Swapping side chains in a nanobody against a DUF952 protein

The target is a DUF952 domain-containing protein from Planctomycetota: MPCAFLLIEPSVWESFKGELYYPPNYDSEGFIHLSYNHQLTWAANKFYAKAEGVLALEINLDALGPFVQEEPASSMGLFPHLHCGLPVKTIVTVHQGSRNAEGQWVFESV

The starting nanobody, numbered sequentially rather than by an antibody scheme: EVQLVESGGGLVQAGGSLRLSCVASGITLGDKIMAWYRQPPGNERDWVATIKGSFALYADSVKGRFTVSRDNAKNTLYLQMNSLEPEDTATYYCWDIKNRIWGQGTLVTVSS

The predicted pose of the binder on its target:
């Protein structure tokens, strides 16, 4: 089952209610940033280095069909971008990030 | 000037059906990402469905009863609503996600 991950702070996710999630920067960017498995740890440490916590929401890509497009976003190659709101029911697992000995985010349940 | 105009709303008894239309002008719908939202009286707009090409996503409350489709020759987006319930009473809007364009809305009232 192909999957991608949405990185999000726990406080943001815990406060959300509804069926369709839009991150705060969706209006300015026009899509939702997702990460594949091999990009996940890099993205978490790039963008959430100083956060108190981070979750990785695992998303079933088959359920999103053509709304996900691979697009260049960094030196890590093509990233999955979701061009609509995220339906909550496409989230299969919520993974909590933890800090390793060097203070870097890791996701042991991924 | 880009406009989206909804039509087809009205009064219908519970269990009935309606088909809503959203005619686009000033843009070509093609396979653009389009959505339907609804605003029940006194409430915020709720997501109903999103479509790209022939692939659609639906809110749980309408899945199996509503079908979104498009006719590109008529530059029109449709919402077929079956097995209507009083809770479906709302003003229905089509939405162009990328260009952030709303239609003017069409009122659907479902009587018990």
């Amino acid at each position: 089952m192909p999957c991608a991950f949405l990185l999000i702070e726990p406080s943001v996710w815990e406060s959300f209610k509804g069926e369709l999630y839009y991150p705060p920067n969706y209006d300015s960017e026009g899509f939702i940033h997702l990460s594949y498995n091999h990009q996940l740890t890099w993205a978490a440490n790039k963008f959430y280095a100083k956060a108190e916590g981070v979750l990785a929401l695992e998303i079933n890509l088959d359920a999103l069909g053509p709304f996900v497009q691979e697009e260049p976003a960094s030196s890590m190659g093509l990233f999955p971008h979701l061009h609509c709101g995220l339906p909550v029911k496409t989230i299969v697992t919520v993974h909590q990030g933890s800090r390793n000995a060097e203070g870097q985010w890791v996701f042991e349940s991924v | 000037e880009v406009q989206l105009v909804e039509s087809g709303g009205g009064l219908v008894q519970a269990g009935g059906s309606l088909r809503l239309s959203c005619v686009a002008s000033g843009i070509t719908l093609g396979d653009k990402i389009m959505a339907w939202y609804r605003q029940p009286p006194g409430n915020e707009r709720d997501w109903v469905a999103t479509i790209k090409g022939s692939f659609a996503l639906y809110a749980d409350s309408v899945k199996g009863r509503f079908t979104v489709s498009r006719d590109n020759a008529k530059n029109t987006l449709y919402l077929q609503m079956n097995s209507l319930e009083p809770e479906d009473t709302a003003t229905y809007y089509c939405w162009d996600i990328k260009n952030r364009i709303w239609g003017q809305g069409t009122l659907v009232t479902v009587s018990s």

All structures and binding changes here are computed predictions, not observations.

Q: The binder's Ile51, in CDR2, only grazes target Phe67. Should I expect I51F to leave binding intact, or change it?

A: Change it, for the worse, the model predicts. The variant has no reliable placement on the target, perhaps because the larger ring disturbs CDR2. The starting design remains the current lead.

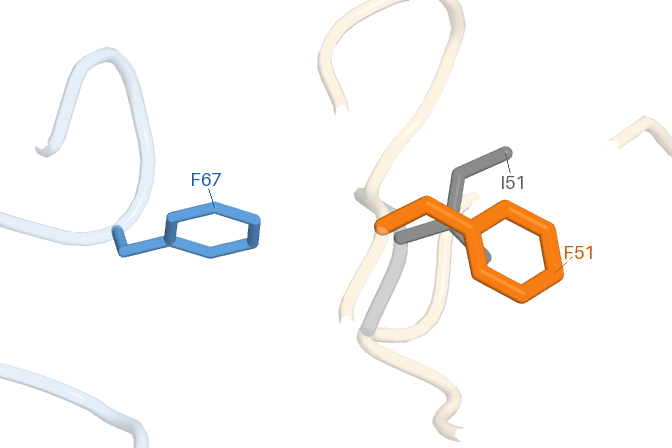
I51F beside target Phe67, with the old side chain gray, the new one orange and the target's residues blue. Each close-up shows one of several predicted models, with close polar atoms joined by dashes; only those that persist from model to model count as bonds in the text.

Q: The binder's Phe55, also in CDR2, lies against the target loop and helix from Ala63 to Phe67. What does F55Q do to predicted affinity?

A: Lowers it sharply, so the swap is dropped. No dependable complex emerges. A flexible, polar amide probably cannot cover this stretch as a flat ring does.

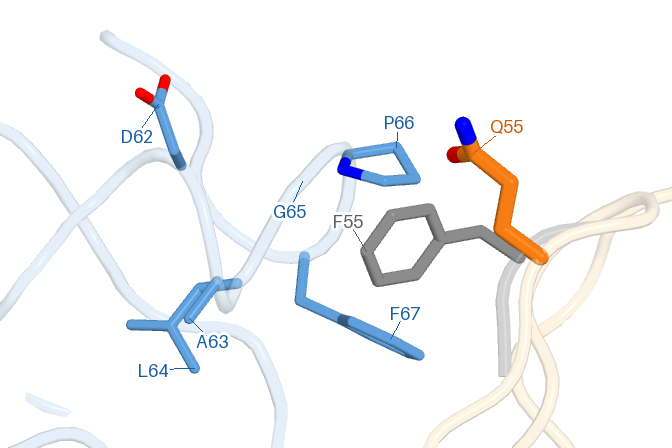
F55Q laid onto the earlier design's pose, with target Asp62 to Phe67.

Q: The binder's Thr50 rests on target Phe67, which its neighbor Ile51 brushes. With T50Q+I51S, is predicted binding tightened or loosened?

A: Seemingly neither, and the current lead stands. Gln50 keeps target Phe67 and reaches Cys84, while Ser51 still only brushes Phe67. Both swaps may be tolerated, or their effects may cancel.

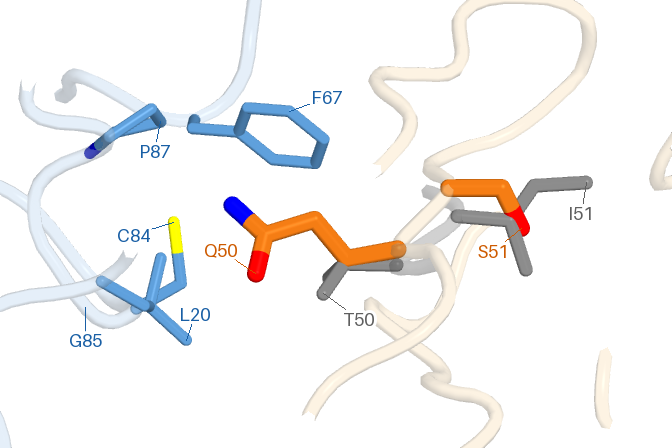
T50Q+I51S with target Leu20, Phe67, Cys84, Gly85 and Pro87.

Q: The binder's Leu57, in CDR2, leans on target Phe67, and its Ile97, in CDR3, skims target Tyr26 and Cys84. Does L57V+I97V strengthen the hold on the target?

A: Yes, predicted binding strengthens, and this becomes the current lead. Val57 keeps target Phe67, and Val97 settles against Cys84. The binder's Trp47 also gains target Glu19, and its Thr50 gains Cys84. Shorter side chains may let the surfaces sit closer, though neither swap can be credited alone.

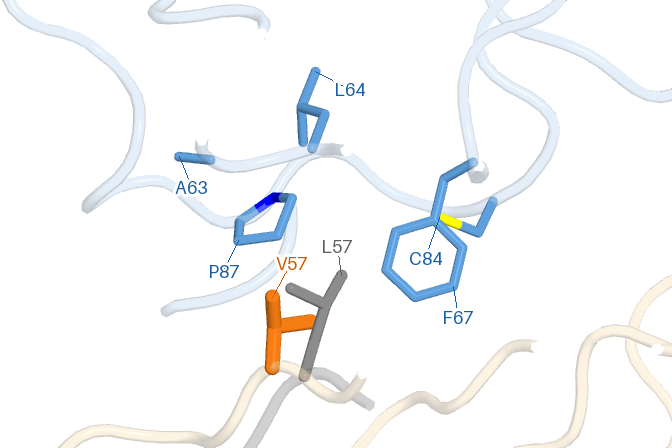
L57V with target Ala63, Leu64, Phe67, Cys84 and Pro87.

Q: The binder's Tyr58, in CDR2, hydrogen-bonds through its backbone to target Lys89. Does Y58F damage the interface?

A: No, it is predicted to benefit binding, and Phe58 joins the current lead. The backbone bond survives, as it needs no side-chain hydroxyl. The contacts do not explain the gain.

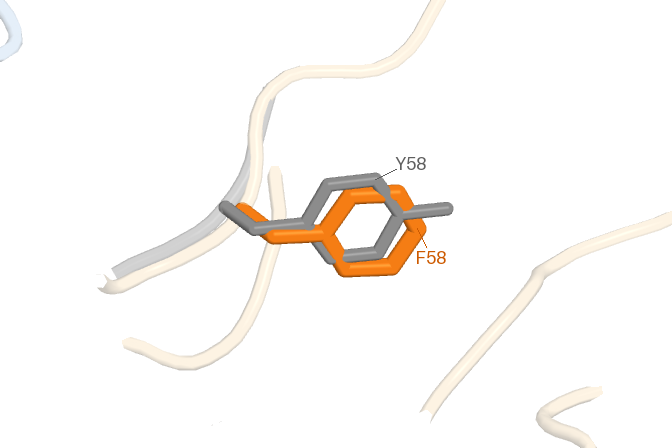
Y58F, with no target residue close enough to be drawn.

Q: The binder's Val97 sits against target Cys84. Should I expect V97A to preserve binding, or change it?

A: Change it, much for the worse in the prediction, so Val97 stays. The model cannot place this variant with confidence. Alanine is probably too short to fill the space beside target Cys84.

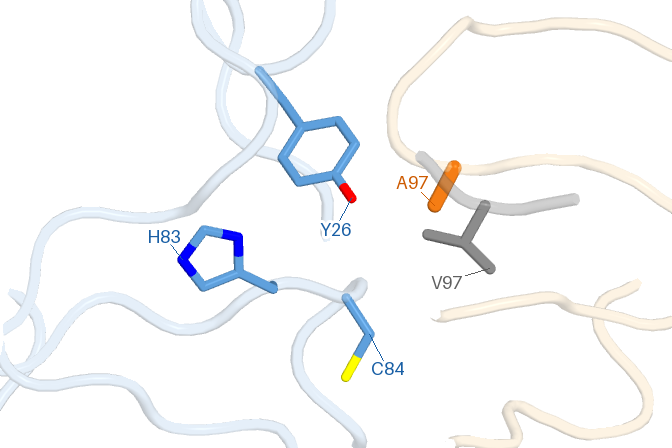
V97A with target Tyr26, His83 and Cys84.

Q: The binder's Phe55 covers target Ala63 through Phe67. What does F55Y do to computed affinity?

A: Lowers it, and the current lead is unchanged. Tyr55 hydrogen-bonds to the backbone of target Ala63 and still touches Ala63, Pro66 and Phe67, but loses Leu64 and Gly65. Accommodating the hydroxyl may shift the ring, costing more than the bond repays.

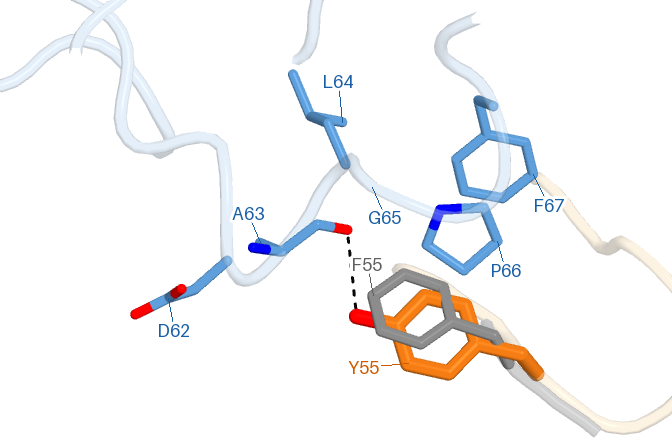
F55Y with target Asp62 to Phe67.

Q: With F55I, which replaces the binder's ring on target Ala63 to Phe67 with a branched chain, is binding tightened or loosened?

A: Greatly loosened, by the look of the prediction, so Phe55 stays. No trustworthy arrangement is found. Isoleucine is hydrophobic too, which suggests that the ring's size and flatness matter.

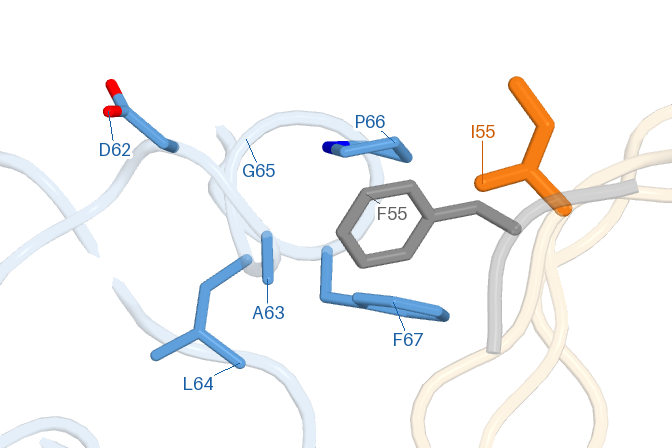
F55I with target Asp62 to Phe67.

Q: F55G removes the binder side chain that spans target Ala63 to Phe67. Does it strengthen the hold?

A: No, predicted binding gets far weaker, and the swap is discarded. The binder's placement becomes uncertain. Glycine presumably leaves the patch uncovered and may make CDR2 floppier.

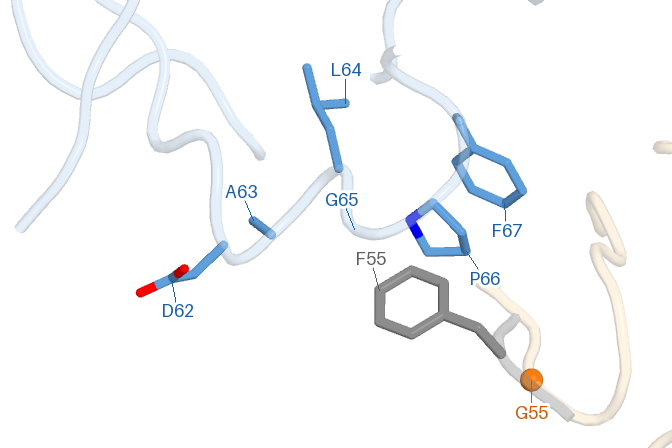
F55G laid onto the earlier design's pose, with target Asp62 to Phe67.

Q: Can you tell me whether V97E, at the binder position touching target Cys84, damages the interface?

A: No, it likely benefits binding in the model, and this variant is now the current lead. Glu97 keeps target Cys84, lies against Tyr22, and hydrogen-bonds to Tyr22 and Tyr26. Its carbon stem appears to preserve the packing while its carboxylate reaches the tyrosine hydroxyls. The gain comes despite the binder's Arg100 losing a hydrogen bond to the backbone of target Asp27.

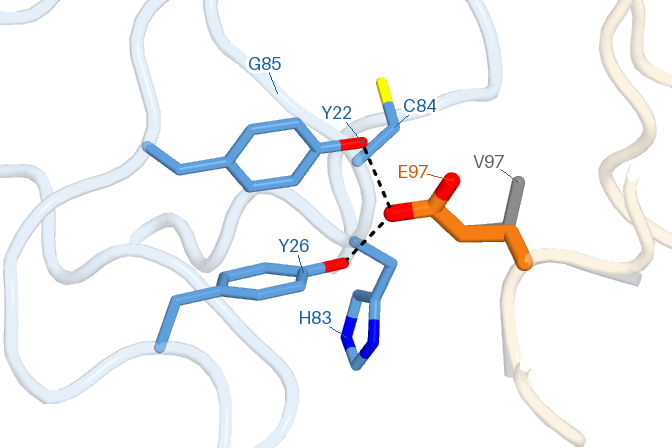
V97E with target Tyr22, Tyr26, His83, Cys84 and Gly85.

Q: The binder's Lys52, in CDR2, lies along target Pro66 and Phe67, and its Phe55 covers Ala63 to Phe67. Should I expect K52V+F55I to leave binding intact?

A: No, expect a large change for the worse, and neither swap is kept. The model settles on no credible complex. F55I was already very costly alone, so this says little about Val52.

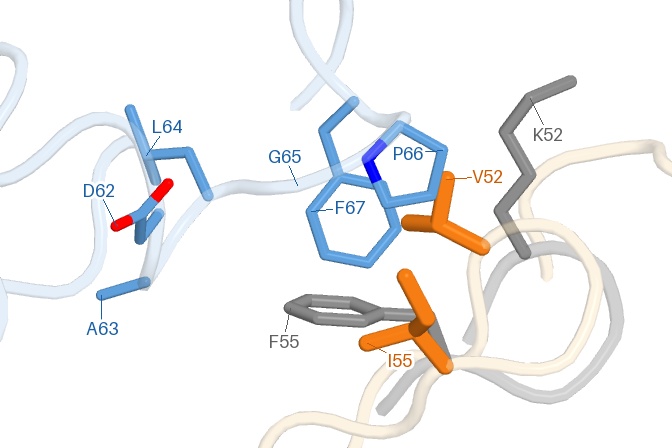
K52V+F55I laid onto the earlier design's pose, with target Asp62 to Phe67.

Q: The binder's Ile33, in CDR1, contacts target Phe67 and His83, while its Glu97 bonds to target Tyr22 and Tyr26 and touches Cys84. What does I33L+E97G do to predicted affinity?

A: Lowers it steeply, leaving the current lead in place. The variant has no reliable position on the target. Glycine cannot make the glutamate's side-chain bonds, a plausible cause, but Leu33 may share the blame.

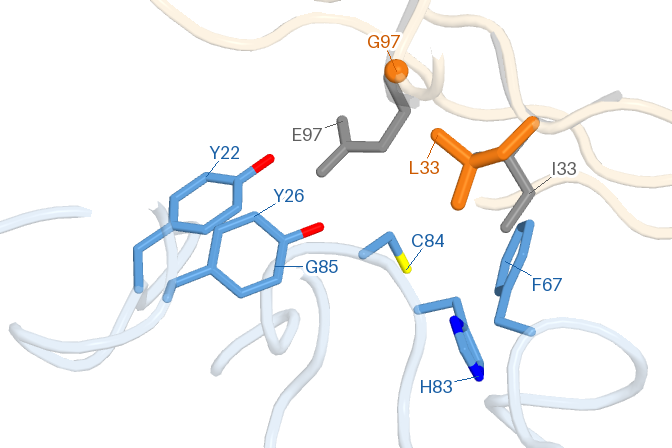
I33L+E97G laid onto the earlier design's pose, with target Tyr22, Tyr26, Phe67, His83 and Cys84.

Q: The binder's Phe55 still spans target Ala63 to Phe67. With F55I alone, now alongside Glu97, is predicted binding tightened or loosened?

A: Much loosened, and the swap is again dropped. This time the complex can be read: Ile55 reaches only target Pro66. The binder's Lys52 gains a hydrogen bond to that proline's backbone, apparently too little to offset the lost coverage.

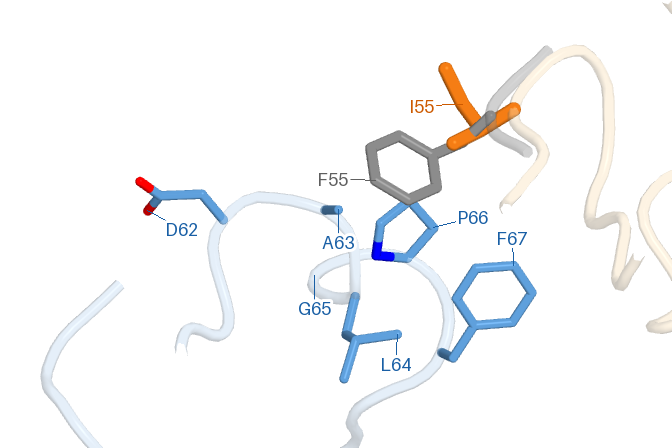
F55I with target Asp62 to Phe67.

Q: The binder's Ile33 meets target Phe67 and His83, and its Lys52 meets target Pro66 and Phe67. Does I33L+K52R strengthen the hold?

A: No, modelled binding gets far weaker, so both original residues stay. Leu33 trades target His83 for Cys84, Arg52 loses Pro66, and both keep Phe67. The binder's Thr50 and Glu97 lose target Cys84, although its Asp60 and Glu97 add packing against Lys89 and Tyr26, respectively. These conservative swaps seem to upset a close fit, and their shares cannot be separated.

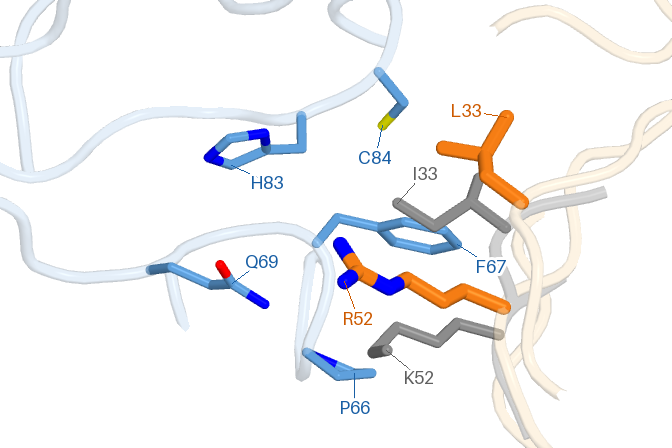
I33L+K52R with target Pro66, Phe67, Gln69, His83 and Cys84.

Q: In the current lead, the binder's Arg100, in CDR3, forms a salt bridge with target Asp27. Does R100V damage the interface?

A: Yes, predicted binding suffers badly, and Arg100 is retained. Short, uncharged Val100 makes no lasting contact with the target. The binder's Lys98 gains a hydrogen bond to the backbone of target Gly30, which seems a poor substitute for the charge pair.

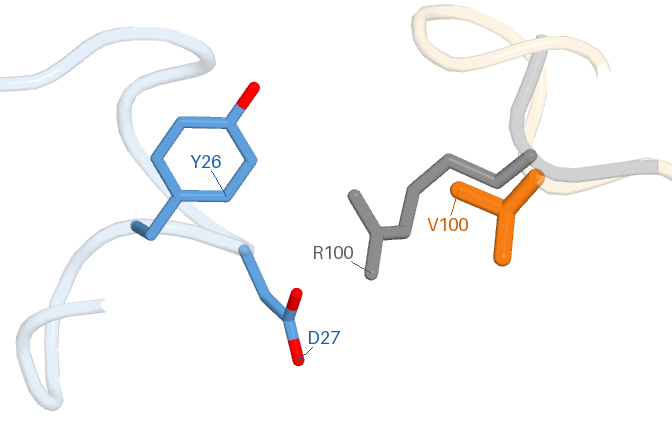
R100V with target Tyr26 and Asp27.

Q: The binder's Ile51 grazes target Phe67, and the backbone of its Phe58 bonds to target Lys89. Should I expect I51V+F58N to leave binding intact, or change it?

A: Leave it about intact, as predicted here, so the current lead stays. Val51 and Asn58 make the same contacts as before, probably because one is marginal and the other uses only the backbone.

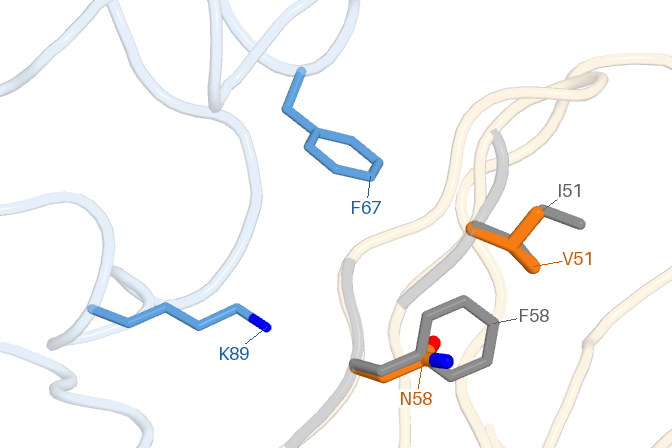
I51V+F58N with target Phe67 and Lys89.

The best design carries L57V+Y58F+I97E, with Glu97 reached by way of valine. It is predicted to bind far better than the start, with a confidently modelled interface.

Its sequence is: EVQLVESGGGLVQAGGSLRLSCVASGITLGDKIMAWYRQPPGNERDWVATIKGSFAVFADSVKGRFTVSRDNAKNTLYLQMNSLEPEDTATYYCWDEKNRIWGQGTLVTVSS

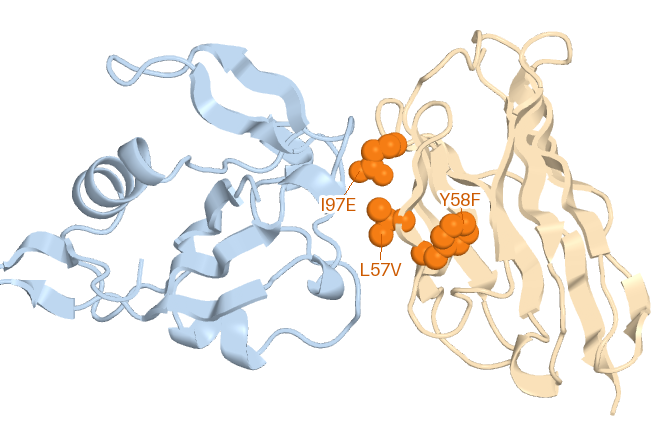
The final complex, with the target pale blue, the binder pale orange and side chains that differ from the start as orange spheres.

The predictions favor a close, largely nonpolar fit around target Phe67, supplied by the binder's Ile33, Thr50, Lys52, Phe55 and Val57. Position 55 prefers phenylalanine across target Ala63 to Phe67: tyrosine does worse, and glutamine, isoleucine and glycine far worse. Ile33 and Lys52 are best kept, although they were only changed alongside other swaps.

In CDR3, the predictions favor glutamate at 97, long enough to touch target Cys84 and able to bond to Tyr22 and Tyr26, and arginine at 100 to pair with target Asp27. The binder's framework adds Trp47 against target Glu19, Leu20 and Pro87, and a salt bridge from Asp60 to target Lys89, though neither was varied. Binder position 58 works through its backbone, with phenylalanine favored over tyrosine, and position 51 appears to accept smaller side chains. The predictions argue against a bulky ring at 51, any departure from phenylalanine tried at 55, a tiny side chain at 97, and giving up the long, positive side chain at 100.